Researcher: The target is a UPF0506 domain-containing protein from Schistosoma, possibly just one domain of it, and the starting design is an 82-residue minibinder.

Target sequence: MCSYLTNYTLYFLFLITILLKMNYCCQKLGSPCTGTIFRRCCGALHCEYDMLGAGTCQNCIRSNYACMKNSQCCSKYCKFLVCV

Starting design: MKEIEKLAKKDPKLGQRFMLFIYMRRNGEEPEGSEEEYMEFFREIIEAFKEIGVSPKIIEELYEAYNKRDKEKIAEILLKLA

This is the structural model for those sequences.
């Protein structure tokens, strides 16, 4: 009896822990992102920042948004930390 | 941290560019660009910091370095503000 109830409680707590750790998974297209590994974009997606340290994951970064590399920009041209 | 937050509140895109500049410099990297692109970016940053009320002494130091086109001195001062 006690072990049965304890098993459900431990299982539920374990599932909650797993769900909390899923917040460390990469962010999909259109999802919120930051510059941290906890909110990084999946694969070839790039974080398009619209406020300090926060943005949305995009296939490419639009013109006049901040960038670090040419490959991040839709234009493929990152002109001194801003996409052309 | 307070100054970059004020900058980002006034101009979010410029604030994010500044954050990336600081991040790259702290990691020993440098944004690709011409000297004129560097100086234009620094001018935009200095003007924005002046408008948000950064110490007049620091602004004077930044403009003095800017007029000498001393990119490394400007970067040094900006890294201290970040």
């Amino acid at each position: 009896m006690c072990s049965y109830l304890t098993n459900y409680t431990l299982y539920f707590l374990f599932l909650i822990t797993i769900l909390l750790k899923m917040n460390y998974c990469c962010q999909k297209l259109g999802s919120p992102c930051t510059g941290t590994i906890f909110r990084r974009c999946c694969g070839a997606l790039h974080c398009e920042y619209d406020m300090l340290g926060a943005g949305t994951c995009q296939n490419c970064i639009r013109s006049n948004y901040a960038c670090m590399k040419n490959s991040q920009c839709c234009s493929k041209y990152c002109k001194f930390l801003v996409c052309v | 941290m307070k100054e970059i937050e004020k900058l980002a509140k006034k101009d979010p895109k410029l604030g994010q560019r500044f954050m990336l500049f600081i991040y790259m410099r702290r990691n020993g990297e440098e944004p690709e660009g011409s000297e004129e692109e560097y100086m234009e970016f620094f001018r935009e940053i200095i003007e924005a910091f002046k408008e948000i009320g950064v110490s007049p002494k620091i602004i004077e130091e930044l403009y003095e370095a800017y007029n000498k086109r001393d990119k490394e001195k400007i970067a040094e001062i900006l890294l201290k503000l970040a």

How does the binder sit?

Modeller: Structures and binding changes here all come from computational prediction, not measurement. The binder lies mostly against target loops. From its first helix, I4 and A8 touch target L52. Along its second helix, Q16 meets target Y49 and A66 and hydrogen-bonds to the backbone of G53, while M19 lies against target L52 and G53. Binder L20 covers target A66, C67 and M68, and binder Y23 and M24 also reach M68.

Binder R17 hydrogen-bonds to the backbone of target F80 and rests on L81 and V82. Binder F21 and the loop residue P31 also touch target L81, while P31 and the third helix's E37, Y38 and F41 gather around target F80.

Researcher: Call the best design so far the parent, and make each replacement on it. Does G15D weaken the interaction?

Modeller: Yes, the predicted interaction is weaker, and the parent stays. Binder G15, in the second helix, only grazes target L52. With aspartate there is no reliable bound arrangement to inspect. A charged side chain may be unwelcome so near a leucine, but that is an inference.

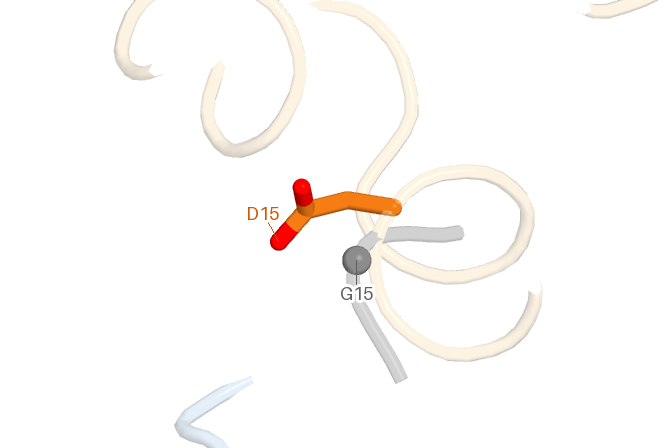
G15D, with no target residue near enough to draw; close-ups show the old side chain in gray, the new one in orange and target residues in blue. These views use one predicted model apiece and draw its polar contacts as dashes; the text follows the consensus of the predictions, so the two can differ.

Researcher: Would ordering R17W+Y38M give me a better binder?

Modeller: No, it is predicted to be a much worse binder, with no convincing placement on the target. The candidate removes both the arginine that bonds to the backbone of target F80 and the tyrosine that lies against F80. Tryptophan is bulky and lacks arginine's flexible reach, but either replacement could be responsible.

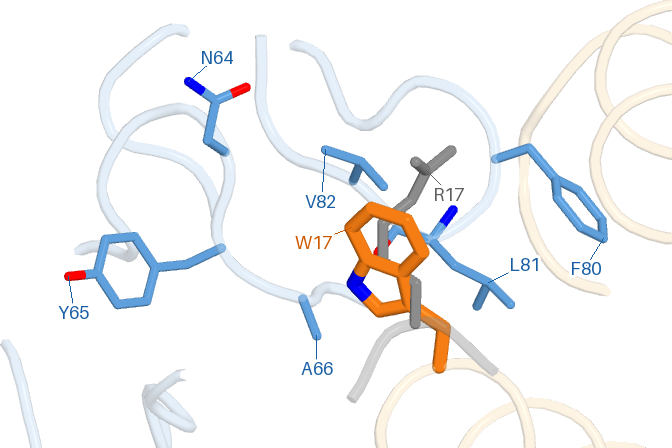
R17W with target N64, Y65, A66, F80, L81 and V82.

Researcher: How would you characterise the impact of F21T on the bound state?

Modeller: The modelled bound state is strongly destabilised. Binder F21, in the second helix, presses against target L81, and with threonine the complex cannot be placed with confidence. A small, polar side chain probably cannot cover that leucine as the ring does, and it may support the binder's own helix less well.

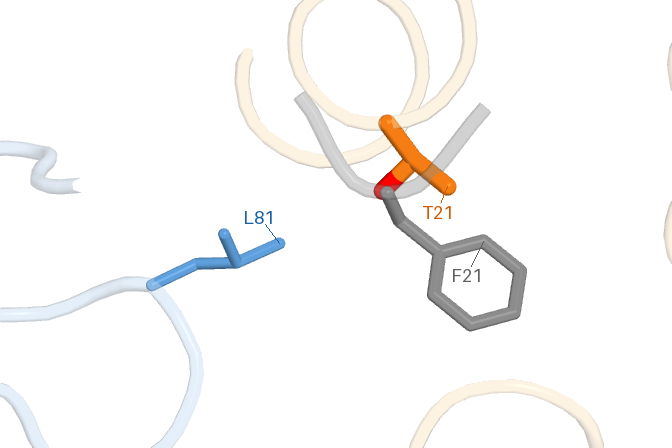
F21T with target L81.

Researcher: Does I4R loosen the binder's hold?

Modeller: Yes, the hold is expected to weaken. Binder I4 makes a hydrophobic contact from the first helix to target L52. The arginine candidate has no dependable docked position, so I can only infer that a long, charged side chain suits that leucine less than a compact, greasy one.

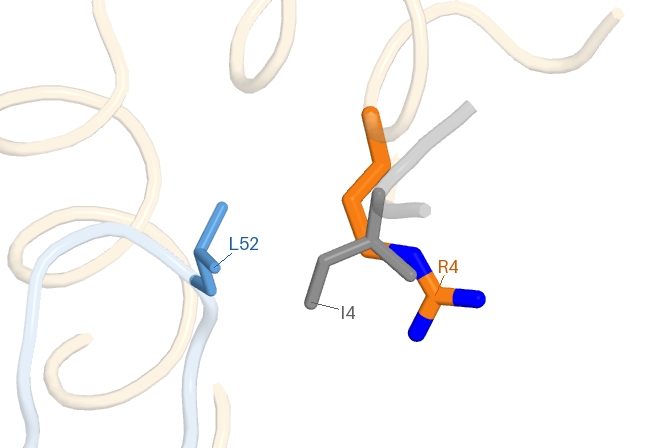
I4R with target L52.

Researcher: Would Y38E be a better binder to order?

Modeller: Yes, it is predicted to be better, and it becomes the parent. Glutamate at this third-helix position still touches target F80, as tyrosine does. The differences lie elsewhere. Binder F21 now reaches target F80, and binder E32, in the loop, gains contact with target K69 and a hydrogen bond to the backbone of N70. Binder E37 loses its contact with target F80. Removing the large ring may let the neighbouring residues settle closer to the target.

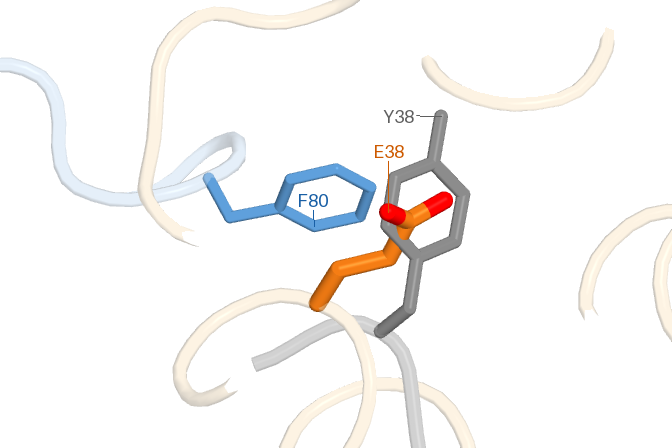
Y38E with target F80.

Researcher: What does E32G+S34D do to the bound state?

Modeller: It destabilises the predicted complex severely, leaving no trustworthy arrangement. In the parent, binder E32 lies against target K69 and N70, hydrogen-bonds to N70's side chain and backbone, and shares a backbone-to-backbone hydrogen bond with target F80. Binder S34, in the same loop, has no consistent contact. Glycine removes the glutamate side chain and makes the loop more flexible, so it is the likelier cause, though the pair doesn't separate the two.

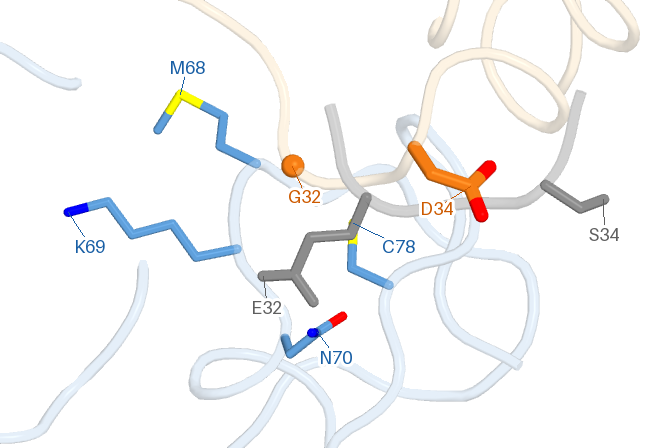
E32G+S34D with target M68, K69, N70 and C78.

Researcher: Does L20H weaken the interaction?

Modeller: Yes, the computed interaction weakens. Binder L20 sits in the middle of the second helix, over target A66, C67 and M68. Histidine keeps A66 and M68 but trades C67 for Y49. Binder P12 picks up target M51, yet binder A8 and M19 both leave target L52, and binder Q16 loses its bond to the backbone of target G53. A flat, polar ring seems to fit this nonpolar patch less well and to shift the contacts around it.

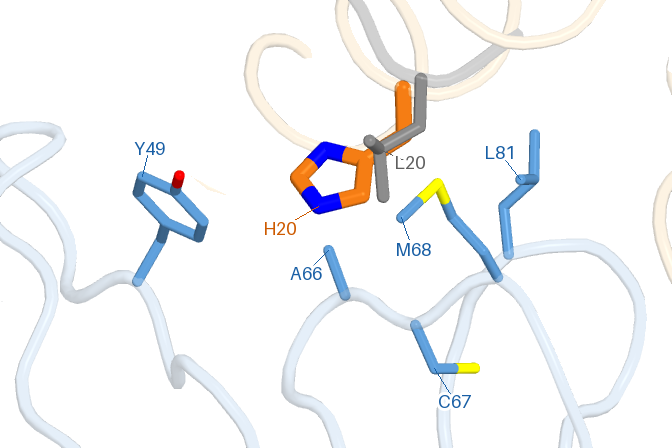
L20H with target Y49, A66, C67, M68 and L81.

Researcher: Would ordering Q16H get me a better binder?

Modeller: No, the prediction is a roughly equivalent binder, so the parent is kept. Binder Q16 touches target Y49 and A66 and bonds to the backbone of G53. Histidine instead lies along target Y49, D50 and M51, bonding to the backbones of Y49 and M51, while binder M19 loses target L52. One set of polar contacts apparently substitutes for another, with no net gain.

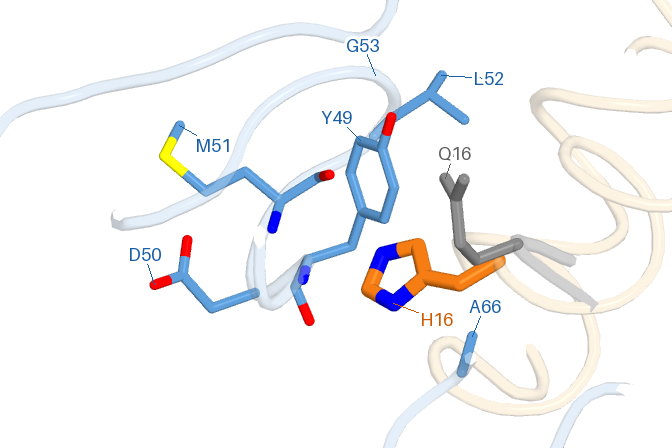
Q16H with target Y49, D50, M51, L52, G53 and A66.

Researcher: How does E38I affect the bound state?

Modeller: The modelled bound state is destabilised. Isoleucine touches target F80, as the glutamate does, but binder E32 loses its contact with target K69. A hydrophobic side chain might look the natural partner for phenylalanine, yet greasiness evidently isn't enough here. Isoleucine's branched shape or the missing charge could be the reason.

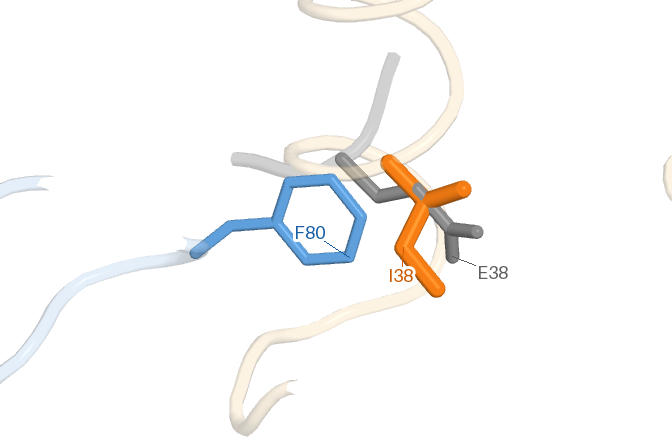
E38I with target F80.

Researcher: Does R17L weaken the interaction?

Modeller: Yes, it is predicted to. In this parent, binder R17 rests on target A66, L81 and V82 and hydrogen-bonds to the backbones of F80 and L81. Leucine keeps the packing, but its side chain cannot make those bonds. Elsewhere, binder K13 and Q16 gain bonds to the backbones of target N64 and D50 respectively, and binder L20 reaches target L81. However, binder A8 leaves target L52, and binder Q16 loses target Y49 and G53. I infer that arginine's polar tip provides anchoring that packing alone doesn't replace.

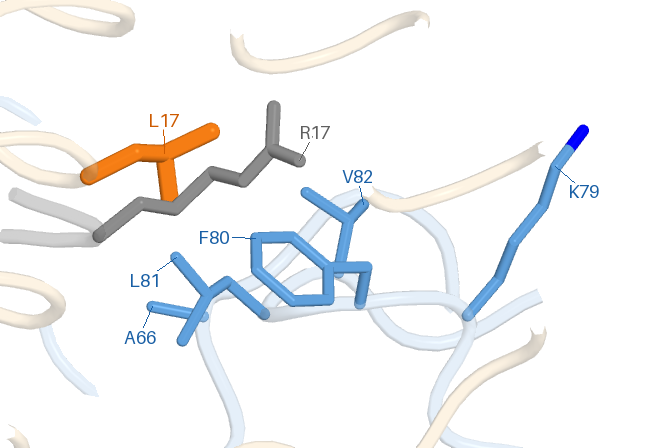
R17L with target A66, K79, F80, L81 and V82.

Researcher: Would P12A+Y23F give me a better binder?

Modeller: No, a worse one is expected. Both positions are in the second helix. Binder P12 only brushes target D50, whereas alanine sits against target M51. Phenylalanine at 23 keeps tyrosine's contact with target M68. Binder K13 gains target M51 and a bond to the backbone of N64, but binder A8 and M19 lose target L52, and binder Q16 loses its bond to target G53. The slip away from that loop may be the cost, though I can't assign it to either replacement.

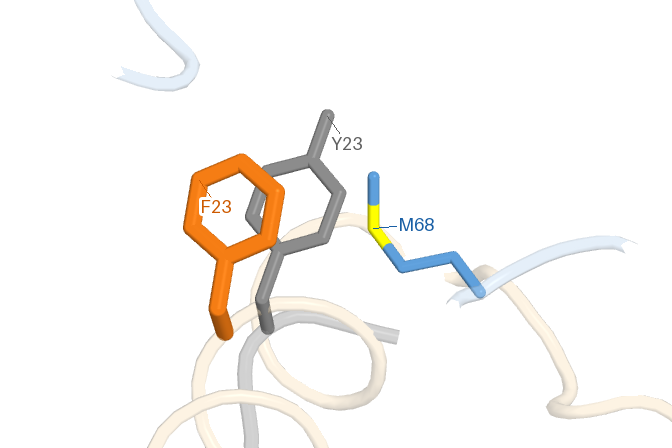
Y23F with target M68.

Researcher: How would you characterise the effect of E38H on the bound state?

Modeller: The computed bound state is greatly destabilised. Binder E38 lies against target F80, and with histidine no credible complex emerges. The ring may crowd the site, but the starting design docks with a larger tyrosine there, so bulk alone can't explain it.

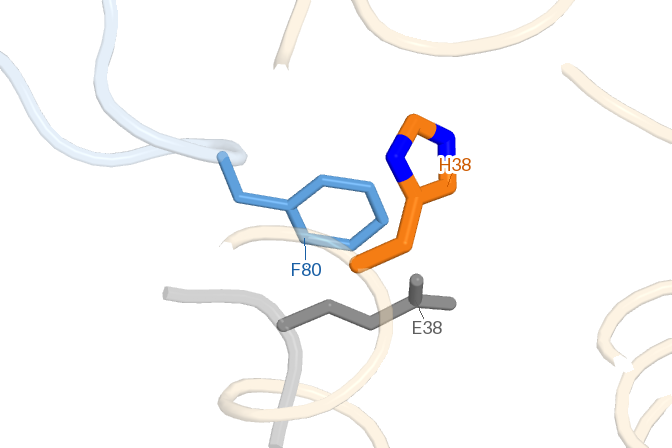
E38H with target F80.

Researcher: Does E5N+Q16T weaken the interaction?

Modeller: No, the predicted interaction tightens, and this candidate becomes the parent. Binder E5, in the first helix, has no lasting contact, and asparagine there just skims target L52. Threonine at 16 keeps target Y49 and A66 but gives up the bond to the backbone of G53, so that bond appears dispensable. These contacts don't explain the gain, and neither replacement can take the credit alone.

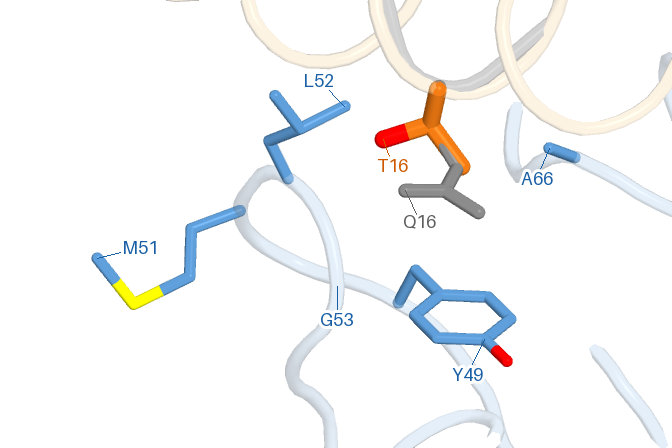
Q16T with target Y49, M51, L52, G53 and A66.

Researcher: Would ordering E37Q improve on what I have?

Modeller: No, it is predicted to bind about as well, and the parent stands. Binder E37, in the third helix, now hydrogen-bonds to target Y77 and lies against K79. Glutamine does both, although binder E32 loses its bond to the backbone of target N70. The negative charge at 37 seems to add little, even beside a lysine.

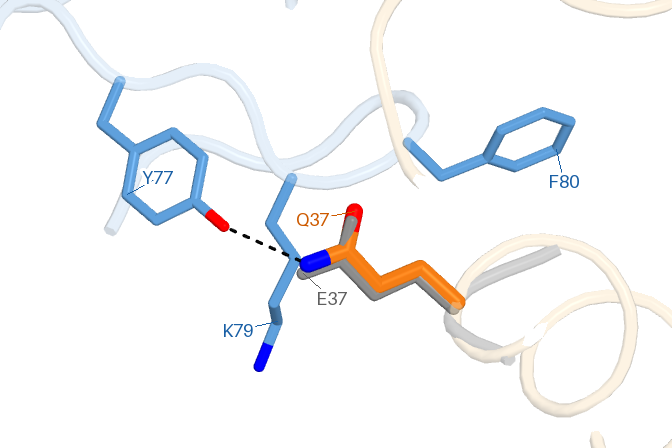
E37Q with target Y77, K79 and F80.

Researcher: What is the impact of R17E+G33F on the bound state?

Modeller: The predicted bound state is heavily destabilised, with no well-defined docking. Glutamate cannot donate the hydrogen bonds that binder R17 gives to the backbones of target F80 and L81. Binder G33 lightly touches target C78 and F80, and phenylalanine could crowd that spot or strain the binder's loop. Either or both could be at fault.

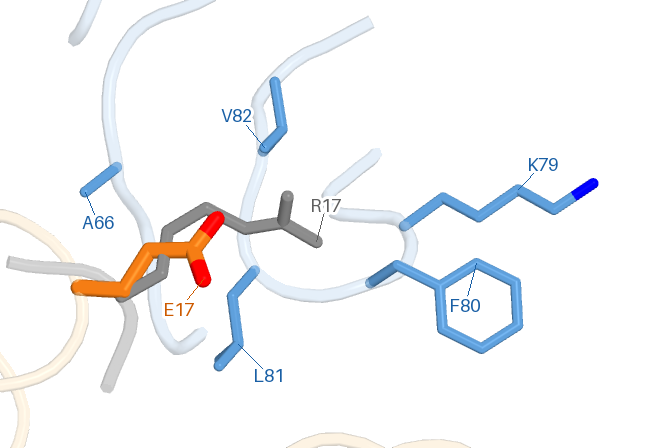
R17E with target A66, K79, F80, L81 and V82.

Researcher: Does E38D weaken the interaction?

Modeller: Yes, the modelled interaction is far weaker. Aspartate still touches target F80, so the contacts don't account for the drop. It keeps glutamate's charge but is shorter and less suited to a helix. Since tyrosine, isoleucine and histidine also fare worse than glutamate, this position may need its particular mix of length, flexibility and charge.

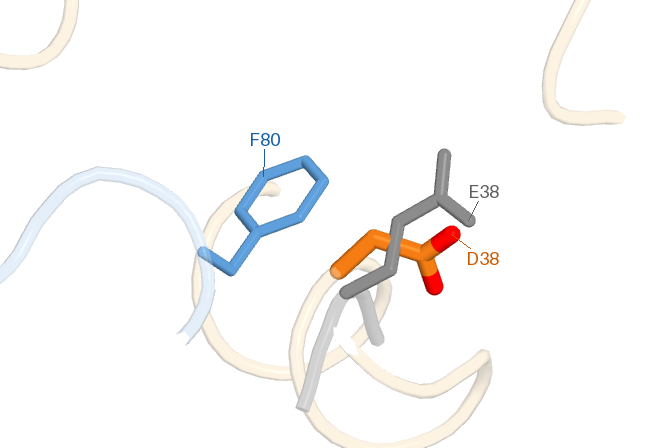
E38D with target F80.

Researcher: Would ordering K13L give me a better binder?

Modeller: Yes, it is predicted to be better, and it becomes the parent. Binder K13, early in the second helix, touches only target Y65. Leucine nestles against target N64, Y65, A66 and V82, while binder R17 gives up target A66. A branched hydrophobic side chain probably fills this largely nonpolar patch better than a charged lysine.

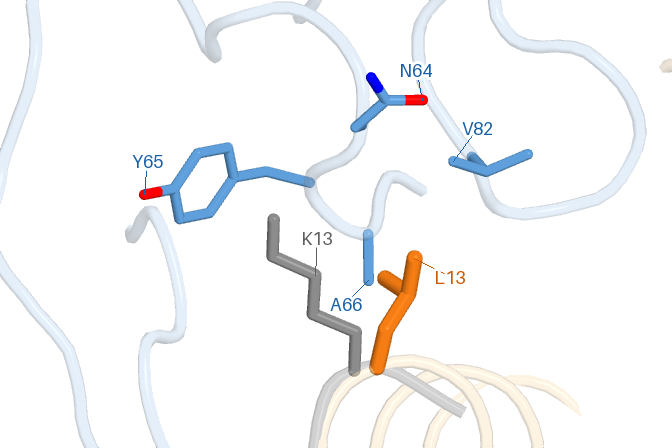
K13L with target N64, Y65, A66 and V82.

Researcher: Which design comes out best overall?

Modeller: The one carrying E5N+K13L+Q16T+Y38E. Its interface is confidently modelled, and it is predicted to bind far better than the start.

Final design: MKEINKLAKKDPLLGTRFMLFIYMRRNGEEPEGSEEEEMEFFREIIEAFKEIGVSPKIIEELYEAYNKRDKEKIAEILLKLA

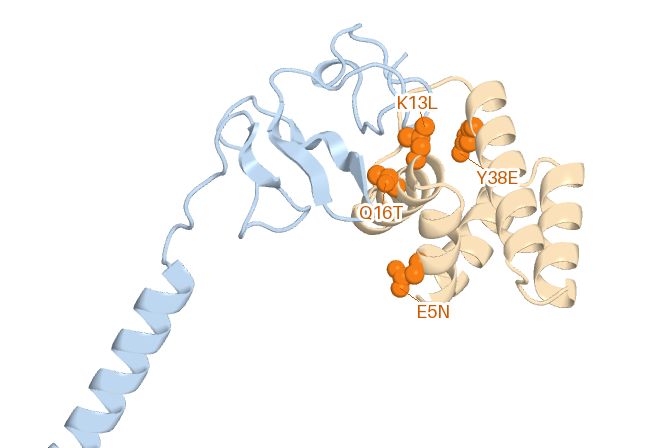
The whole final complex, with the target in pale blue, the binder in pale orange and side chains that differ from the start as orange spheres.

Researcher: What does this target want from a binder?

Modeller: The predictions favour a hydrophobic second-helix face: binder L13 against target N64 to A66 and V82, L20 over target A66 to M68, and F21 on target F80 and L81. Binder I4, A8 and M19 cover target L52. The favoured polar anchors are binder R17, bonding to the backbone of target F80, and probably binder E32, reaching target K69 and N70. Beside target F80, glutamate is the best of the residues tried at binder position 38. There is more freedom at binder 16, which accommodates glutamine, histidine or threonine, and at 37, where glutamine matches glutamate.

The predictions argue against arginine at binder 4, aspartate at 15, polar substitutes at 20 or 21, losing arginine at 17, and treating aspartate as interchangeable with glutamate at 38. The candidates that alter the binder's loop at 32 to 34 also fare badly, though each carries more than one replacement.